# A nanobody against a Pseudomonas kielensis PAAR protein

The target was a PAAR domain-containing protein from Pseudomonas kielensis.

Target sequence: MRRYNITVGAKTTVNGTVRTGYGSWTIDGQAIACEGDEVECPACDSTGVIVCDGPHLPELMGGRAAALDGDLCHCKCDPPPRLIANQTTIIAS

Starting nanobody, numbered sequentially along the chain: QVQLQESGGGLVQAGGSLRLSCAASRSIDSFLPMNWYRQPPGMQRELVATITSDGDIDYADSVKGRFTISRDRARNTVYLQMNSLKPEDTGVYYCNANLADYETKSLSAYWGQGTQVTVSS

Folding the sequences together gives this model.
């Protein structure tokens, strides 16, 4: 299963933007986003939160799972949009 | 400092086989995953195969059943066995390794220079 880590600035399938990250881990200077981090969603004019979907590794970042490509943005949109990684070279393992 | 060096590319007829190698300058047990990517002519680079440090393996759907990733820890080398090759497998194949730096808390990718694979019909 090929899934990429999500960092701050990543988009959703409806052009939402991941706004927060968790902990101090980075990829190319961008904070790694985790479950519970905030996503601004212009499609429904709300702030959503990242919700993990599918298999995720045990907690890495002090109690929250790192977000992966294809995870959900739980905002007012129905169905929830999905996250799109803004990098394709670091693969969650 | 990590260096990766690919070899084994070349010209092959459709239906043929090639074995790619990626030699690492340090123990491959220290990487999170090691990966093979390819870049077809005029297209974006795409992930082909992954092997994690624990030995879990994953493939792109387009190569499942035809390609096999493996490793030799004694030689610090990862392989890609490519069977039943098709013209659409043509491209530059890159070795990639991901490394965590716990001092700086950063995840980094390292790349080889690539090896050309050309599959003629």
């Amino acid at each position: 299963m090929r899934r990429y880590n999500i960092t701050v600035g990543a988009k959703t399938t409806v052009n939402g933007t991941v706004r927060t990250g968790y902990g101090s881990w980075t990829i190319d200077g961008q904070a790694i986003a985790c479950e519970g981090d905030e996503v601004e969603c212009p499609a429904c004019d709300s702030t959503g939160v990242i919700v993990c979907d599918g298999p995720h590794l045990p907690e890495l970042m002090g109690g929250r799972a790192a977000a992966l490509d294809g995870d959900l943005c739980h905002c007012k949109c129905d169905p929830p949009p999905r996250l799109i990684a803004n990098q394709t070279t670091i693969i969650a393992s | 400092q990590v260096q990766l060096q690919e070899s084994g590319g070349g010209l092959v007829q459709a239906g043929g086989s090639l074995r790619l190698s990626c030699a690492a300058s340090r123990s491959i047990d220290s990487f999170l995953p090691m990966n093979w990517y390819r870049q077809p002519p005029g297209m974006q680079r795409e992930l082909v195969a992954t092997i994690t440090s624990d030995g879990d393996i994953d493939y792109a759907d387009s190569v499942k059943g035809r390609f096999t990733i493996s490793r030799d820890r004694a030689r610090n080398t990862v392989y890609l066995q490519m069977n039943s090759l098709k013209p659409e497998d043509t491209g530059v194949y890159y070795c990639n390794a991901n490394l965590a730096d716990y001092e700086t808390k950063s995840l980094s990718a390292y790349w080889g220079q690539g090896t050309q694979v050309t599959v003629s019909s």

All structures and binding effects described here were predicted by computer, and none was measured experimentally.

## CDR3 against target W25 and T89 to I91

The first step was L107->V in the nanobody's CDR3. The leucine lay against target W25, I27, I32 and I90, and its backbone hydrogen-bonded to that of target T26. The swap was predicted to be severely damaging, and the starting design remained the incumbent. No reliable binding pose emerged. Valine is shorter and branches near the backbone, so it probably could not fill this hydrophobic patch.

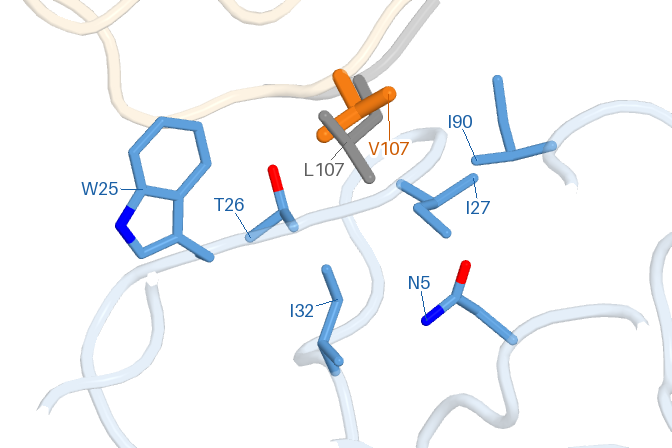
L107->V beside target W25, I27, I32 and I90, with the old side chain gray, the new one orange and target residues blue. Throughout, dashed lines are the polar contacts of just the one model drawn; the text goes by what most predictions agree on, which may be fewer bonds.

Four CDR3 swaps came together next: D101->L, Y102->R, K105->Y and A109->S. D101 had grazed target W25, Y102 and K105 had rested on it, K105 had also hydrogen-bonded to target S24, and A109 had met target T89. The modelled interaction became much weaker. The variant could not be placed with confidence. Disturbing the residues around W25 may have contributed, but no single swap could be blamed.

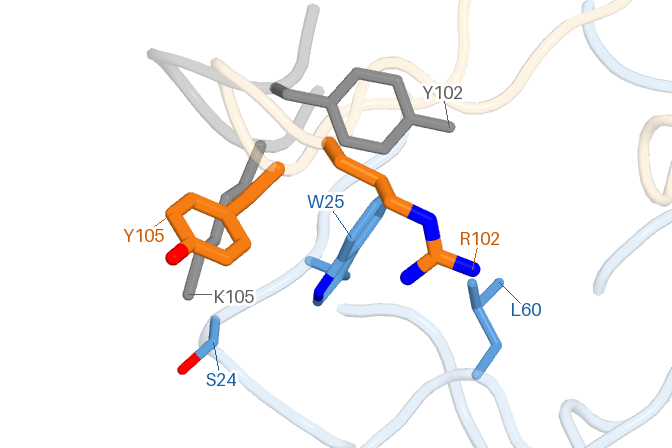
K105->Y and Y102->R with target S24, W25 and L60.

N98->D changed a CDR3 asparagine that hydrogen-bonded to the backbone of target T89 and I91 and leaned on I90. The predicted effect was strongly negative, with no dependable pose. Aspartate has nearly the same shape but cannot donate a side-chain hydrogen bond, and it would probably bury a charge against the target backbone.

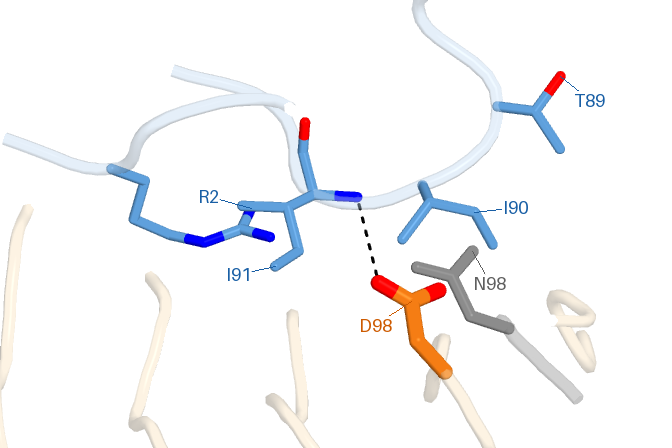
N98->D with target T89, I90 and I91.

A109->L enlarged the CDR3 alanine that sat against target T89. This was predicted to destabilize the complex greatly. No convincing pose remained to inspect, but a lack of room for leucine seemed the simplest reading.

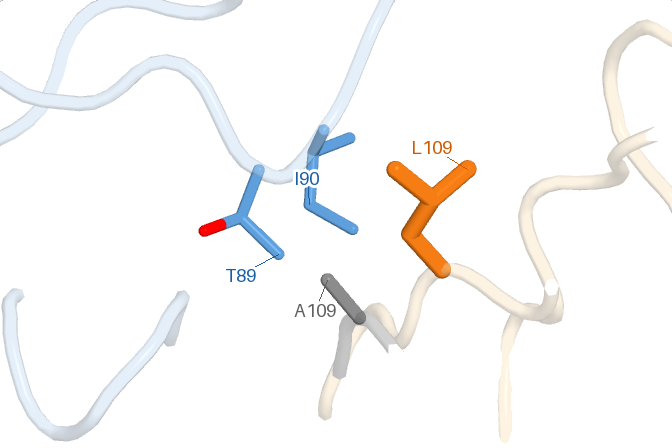
A109->L beside target T89 and I90.

With L107->A, a methyl group replaced the side chain lying among target W25, I27, I32 and I90. The variant was predicted to bind far worse and found no settled position. As with valine, the likely cost was the loss of nonpolar contact with the patch.

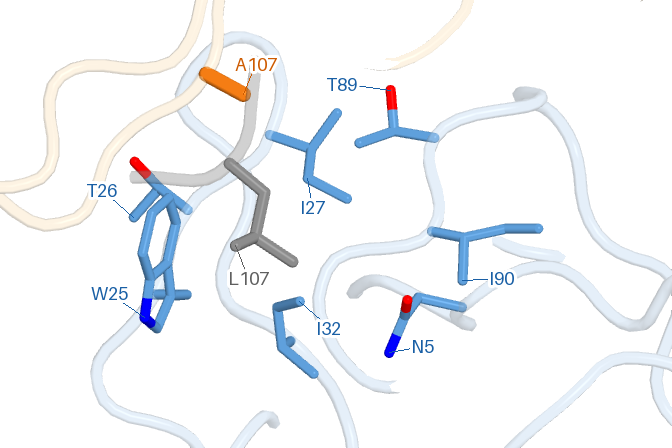
L107->A among target W25, I27, I32 and I90.

Next door, S108->K replaced a serine that only brushed target I90. The swap was predicted to be advantageous, and this design became the incumbent. Lysine made the same marginal contact, so the contacts did not explain the gain.

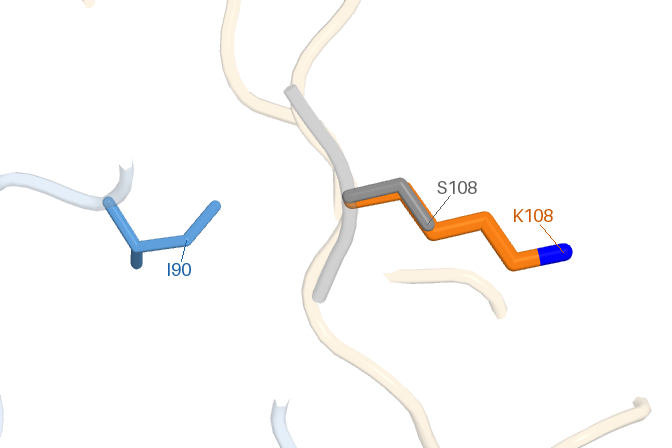
S108->K near target I90.

## CDR2 and CDR3 across the binding face

The next step combined Y59->N in CDR2 with D101->R, Y102->R and K108->R in CDR3. Y102 had rested on target W25, while Y59, D101 and K108 had only skimmed target M1, W25 and I90, respectively. The predicted effect was negative, and the incumbent stayed. The pose was uncertain. Losing the aromatic ring beside W25 or clustering arginines on one loop could have hurt, but these effects were not separated.

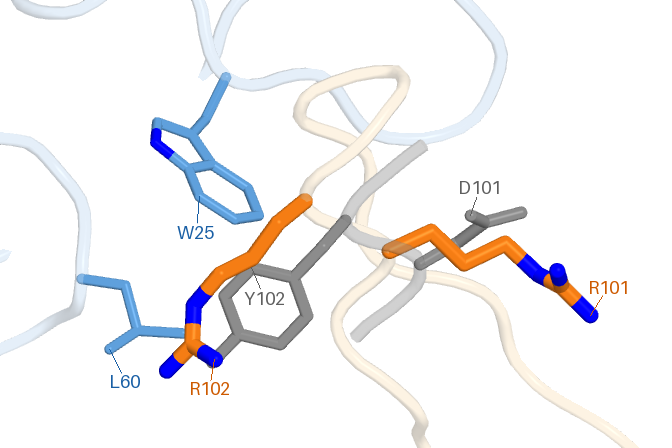
Y102->R and D101->R with target W25 and L60.

T52->W and D58->E in CDR2 were tried with S106->Y and A109->Y in CDR3. D58 had hydrogen-bonded to the backbone of target M1 and R2, and A109 had met target T89. T52 had lightly touched target R2, as S106 had target W25 and T26. Together the swaps were predicted to be highly damaging, leaving no trustworthy pose. All four added bulk, so crowding was plausible, although its location was unclear.

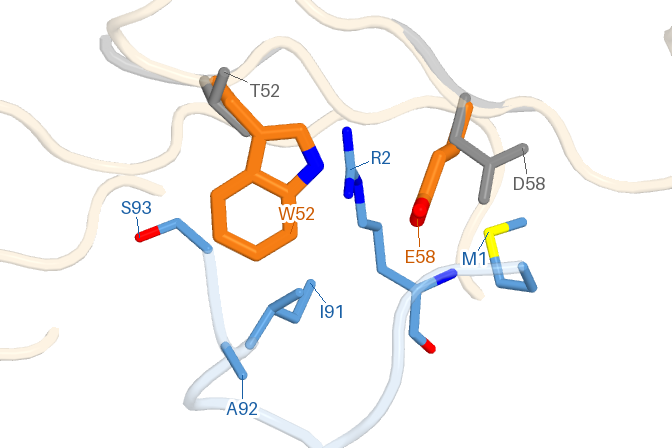
T52->W and D58->E, overlaid on the earlier design's pose, with target M1, R2, I91 and S93.

Another step joined S53->R in CDR2 to E103->R, S106->T and A109->G in CDR3. S53 and E103 had no persistent target contact, S106 had grazed target W25 and T26, and A109 had sat against target T89. The modelled interaction got stronger, and all four swaps passed into the incumbent alongside K108. Neither arginine engaged the target steadily, T106 behaved like the serine, and G109 just reached target T89 and I90. In CDR1, P33 gained a contact with target S93. Glycine may have let the nanobody settle differently, or the added positive charge may have helped, but the credit belonged to the set.

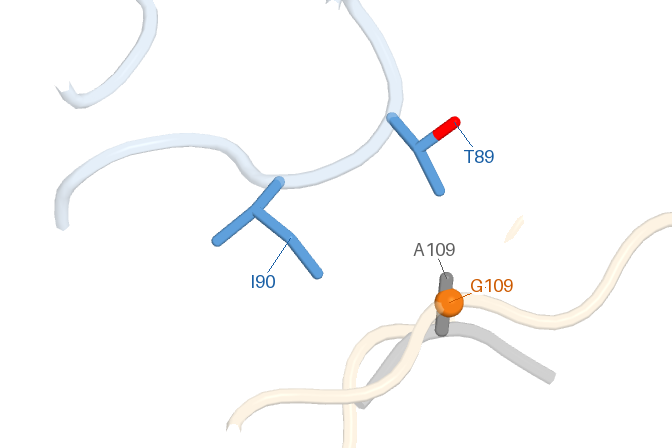
A109->G beside target T89 and I90.

## Around target I90, R2 and W25

G109->N put a polar side chain where glycine had made only glancing contact with target T89 and I90. This variant was predicted to bind much worse than the incumbent and had no well-defined pose. Since nonpolar leucine had also fared badly here, size looked more important than polarity.

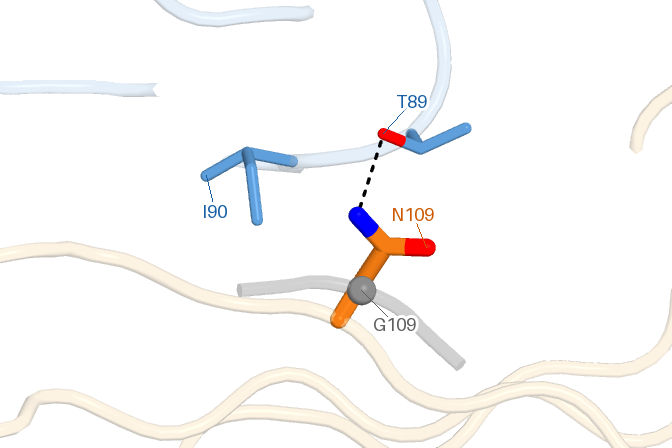
G109->N with target T89 and I90.

In CDR2, D56->I replaced an aspartate at the edge of contact with target R2. The modelled interaction weakened. Isoleucine made no lasting contact, which suggested that even a loosely placed negative charge near the arginine had been useful.

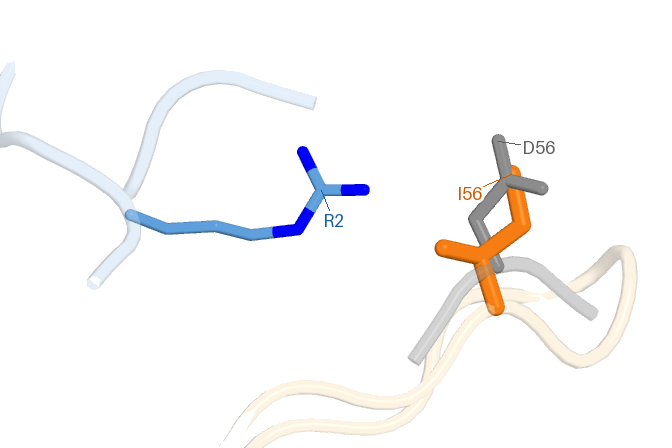
D56->I near target R2.

K108->L exchanged the CDR3 lysine that brushed target I90 for an uncharged residue. The swap was predicted to be tolerated, with no clear change, and the incumbent kept its lysine. Leucine touched I90 just as lightly. The earlier gain over serine therefore probably did not depend on positive charge, and may have reflected the longer side chain.

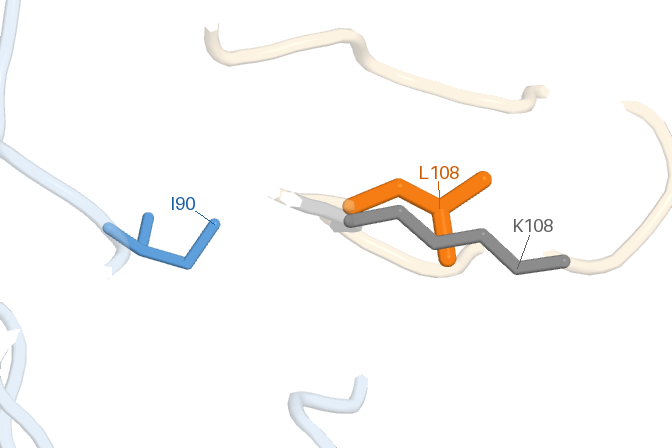
K108->L near target I90.

L107->M placed a longer, unbranched side chain where leucine contacted target W25, I27, I32 and I90. It was predicted to destabilize the complex. Methionine preserved the backbone hydrogen bond to target T26 and most of the packing, but lost I27. Taken with the heavier penalties for valine and alanine, this suggested that the patch needed both reach and leucine's forked tip.

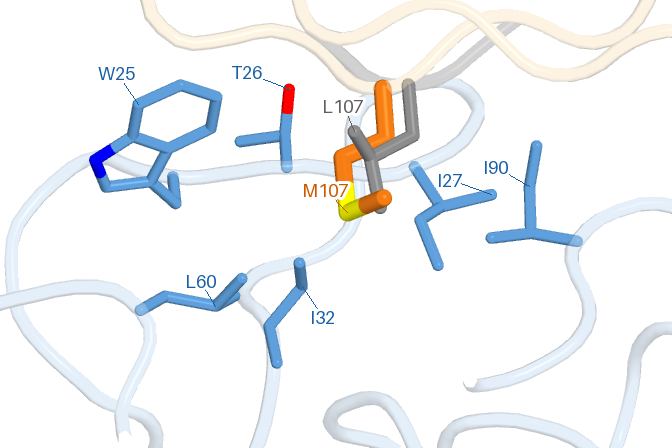
L107->M among target W25, T26, I27, I32 and I90.

D56->E lengthened the CDR2 acid that lay just within reach of target R2. The predicted effect was about neutral, so aspartate was retained. Glutamate formed a salt bridge with R2. Keeping the charge apparently sufficed, and the cost of ordering a more flexible side chain may have offset the closer pairing.

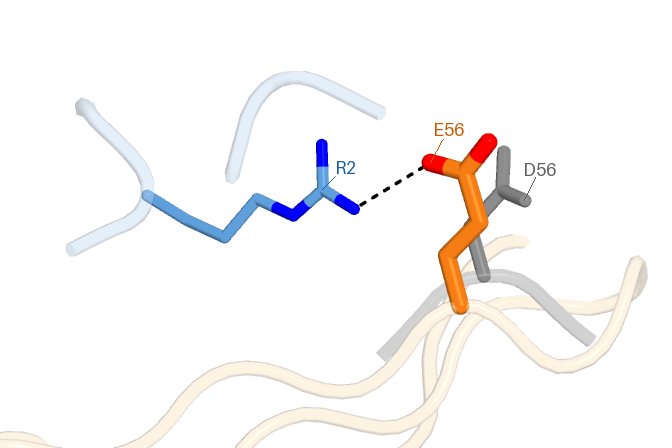
D56->E with target R2.

Y102->N removed the CDR3 ring that rested on target W25. The variant was predicted to bind worse. Asparagine still contacted W25, while the nanobody's P33 lost its contact with target S93. A small amide probably offered the tryptophan a poorer surface than an aromatic ring had.

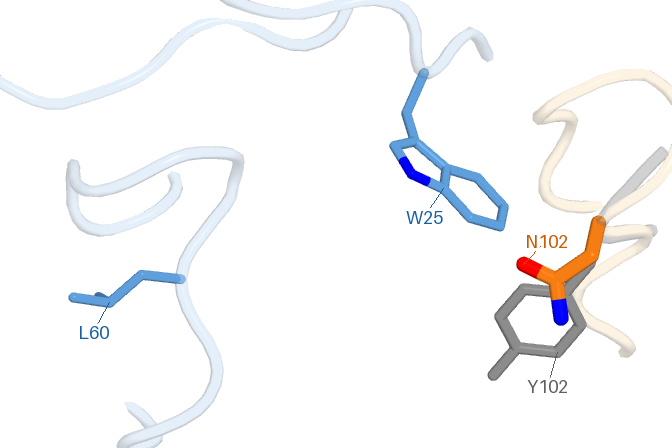
Y102->N beside target W25 and L60.

G109->I introduced a branched hydrophobic residue where glycine skimmed target T89 and I90. The modelled interaction became far weaker, and no credible pose was found. This matched the leucine and asparagine results and again implied very little space at this position.

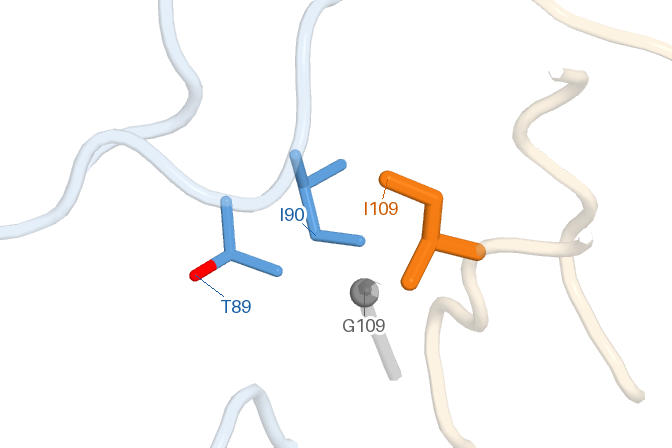
G109->I with target T89 and I90.

D56->N kept the shape of the aspartate loosely adjoining target R2 while removing its charge. The swap was predicted to be damaging. Asparagine held no steady contact with the target. With glutamate tolerated and both neutral replacements penalized, negative charge was the likeliest requirement.

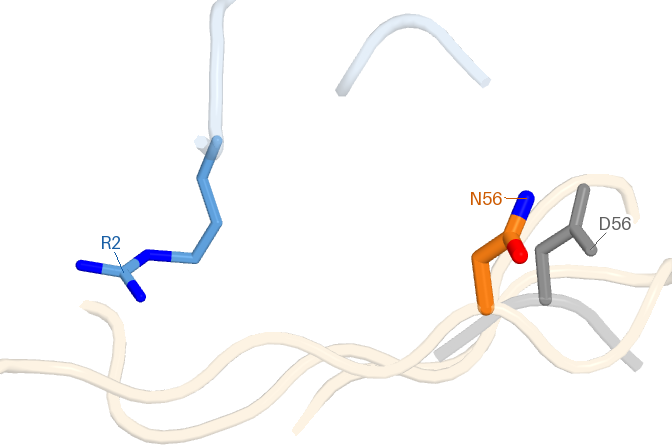
D56->N near target R2.

## Along the target's C-terminal segment

N98->V removed the CDR3 amide that bonded to the backbone of target T89 and I91 and lay against I90. The predicted effect was sharply negative. Valine still met I90, but the hydrogen bonds were gone. Together with the aspartate result, this pointed to a need for a side chain that could both donate and accept hydrogen bonds.

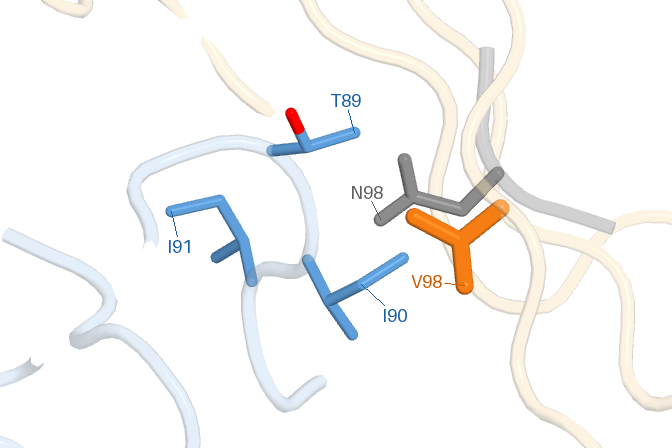
N98->V with target T89, I90 and I91.

In CDR1, P33->S replaced the proline that sat against target S93. This was predicted to stabilize the complex, and the variant became the incumbent. Serine had no persistent target contact, so its own interactions did not account for the gain. Releasing proline's backbone constraint may have let neighboring residues fit better.

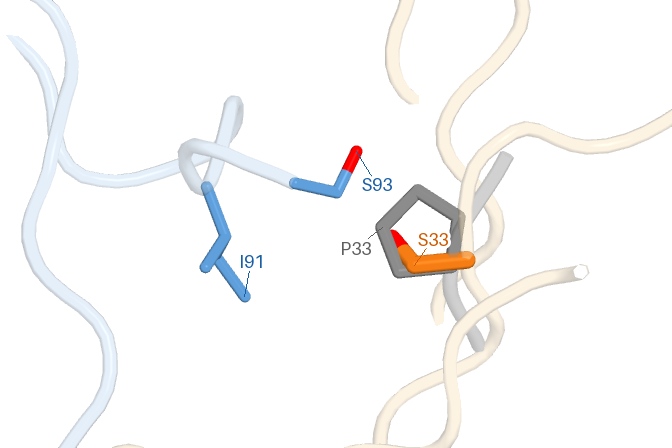
P33->S with target I91 and S93.

## The interface as a whole

The best design carried P33->S, S53->R, E103->R, S106->T, S108->K and A109->G. It was predicted to bind far better than the starting nanobody, although confidence in its modelled interface was only moderate.

Final sequence: QVQLQESGGGLVQAGGSLRLSCAASRSIDSFLSMNWYRQPPGMQRELVATITRDGDIDYADSVKGRFTISRDRARNTVYLQMNSLKPEDTGVYYCNANLADYRTKTLKGYWGQGTQVTVSS

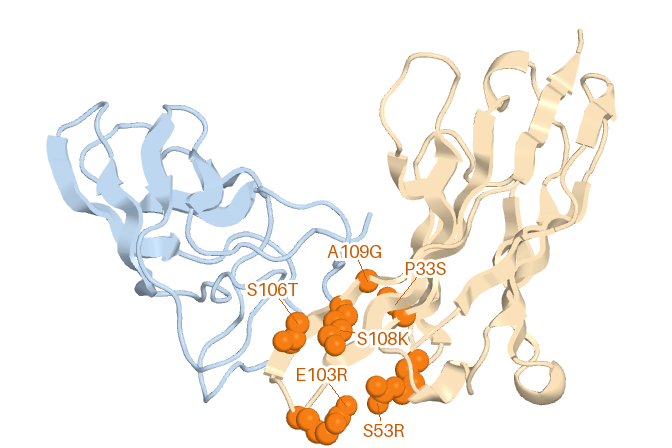
The whole final complex, with the target pale blue, the nanobody pale orange and side chains that differ from the start as orange spheres.

The predictions favored preserving the central contacts and making changes around them. On the nanobody, the clearest preferences were leucine at 107, filling the patch of target W25, I27, I32 and I90, and asparagine at 98, bonding to the backbone of target T89 and I91. Tyrosine was preferred at 102 beside target W25, and an acid at 56 near target R2, with which D56 formed a salt bridge in the final model. Position 109 suited glycine or alanine, while 108 accepted lysine or leucine about equally. Serine was favored over proline at 33.

Other nanobody contacts persisted without being tested singly. D58 bonded to the backbone of target M1 and R2, Y37 to that of target T88, and the K105 backbone paired with that of target T26. The nanobody's N35 and L47 lay against target I91, A100 against target W25, and W111 against target T89, so keeping these would be the cautious choice.

The predictions argued most strongly against shortening L107, replacing the N98 amide or adding bulk at 109. They also disfavored methionine at 107, trading the ring at 102 for a small amide, and removing the negative charge at 56.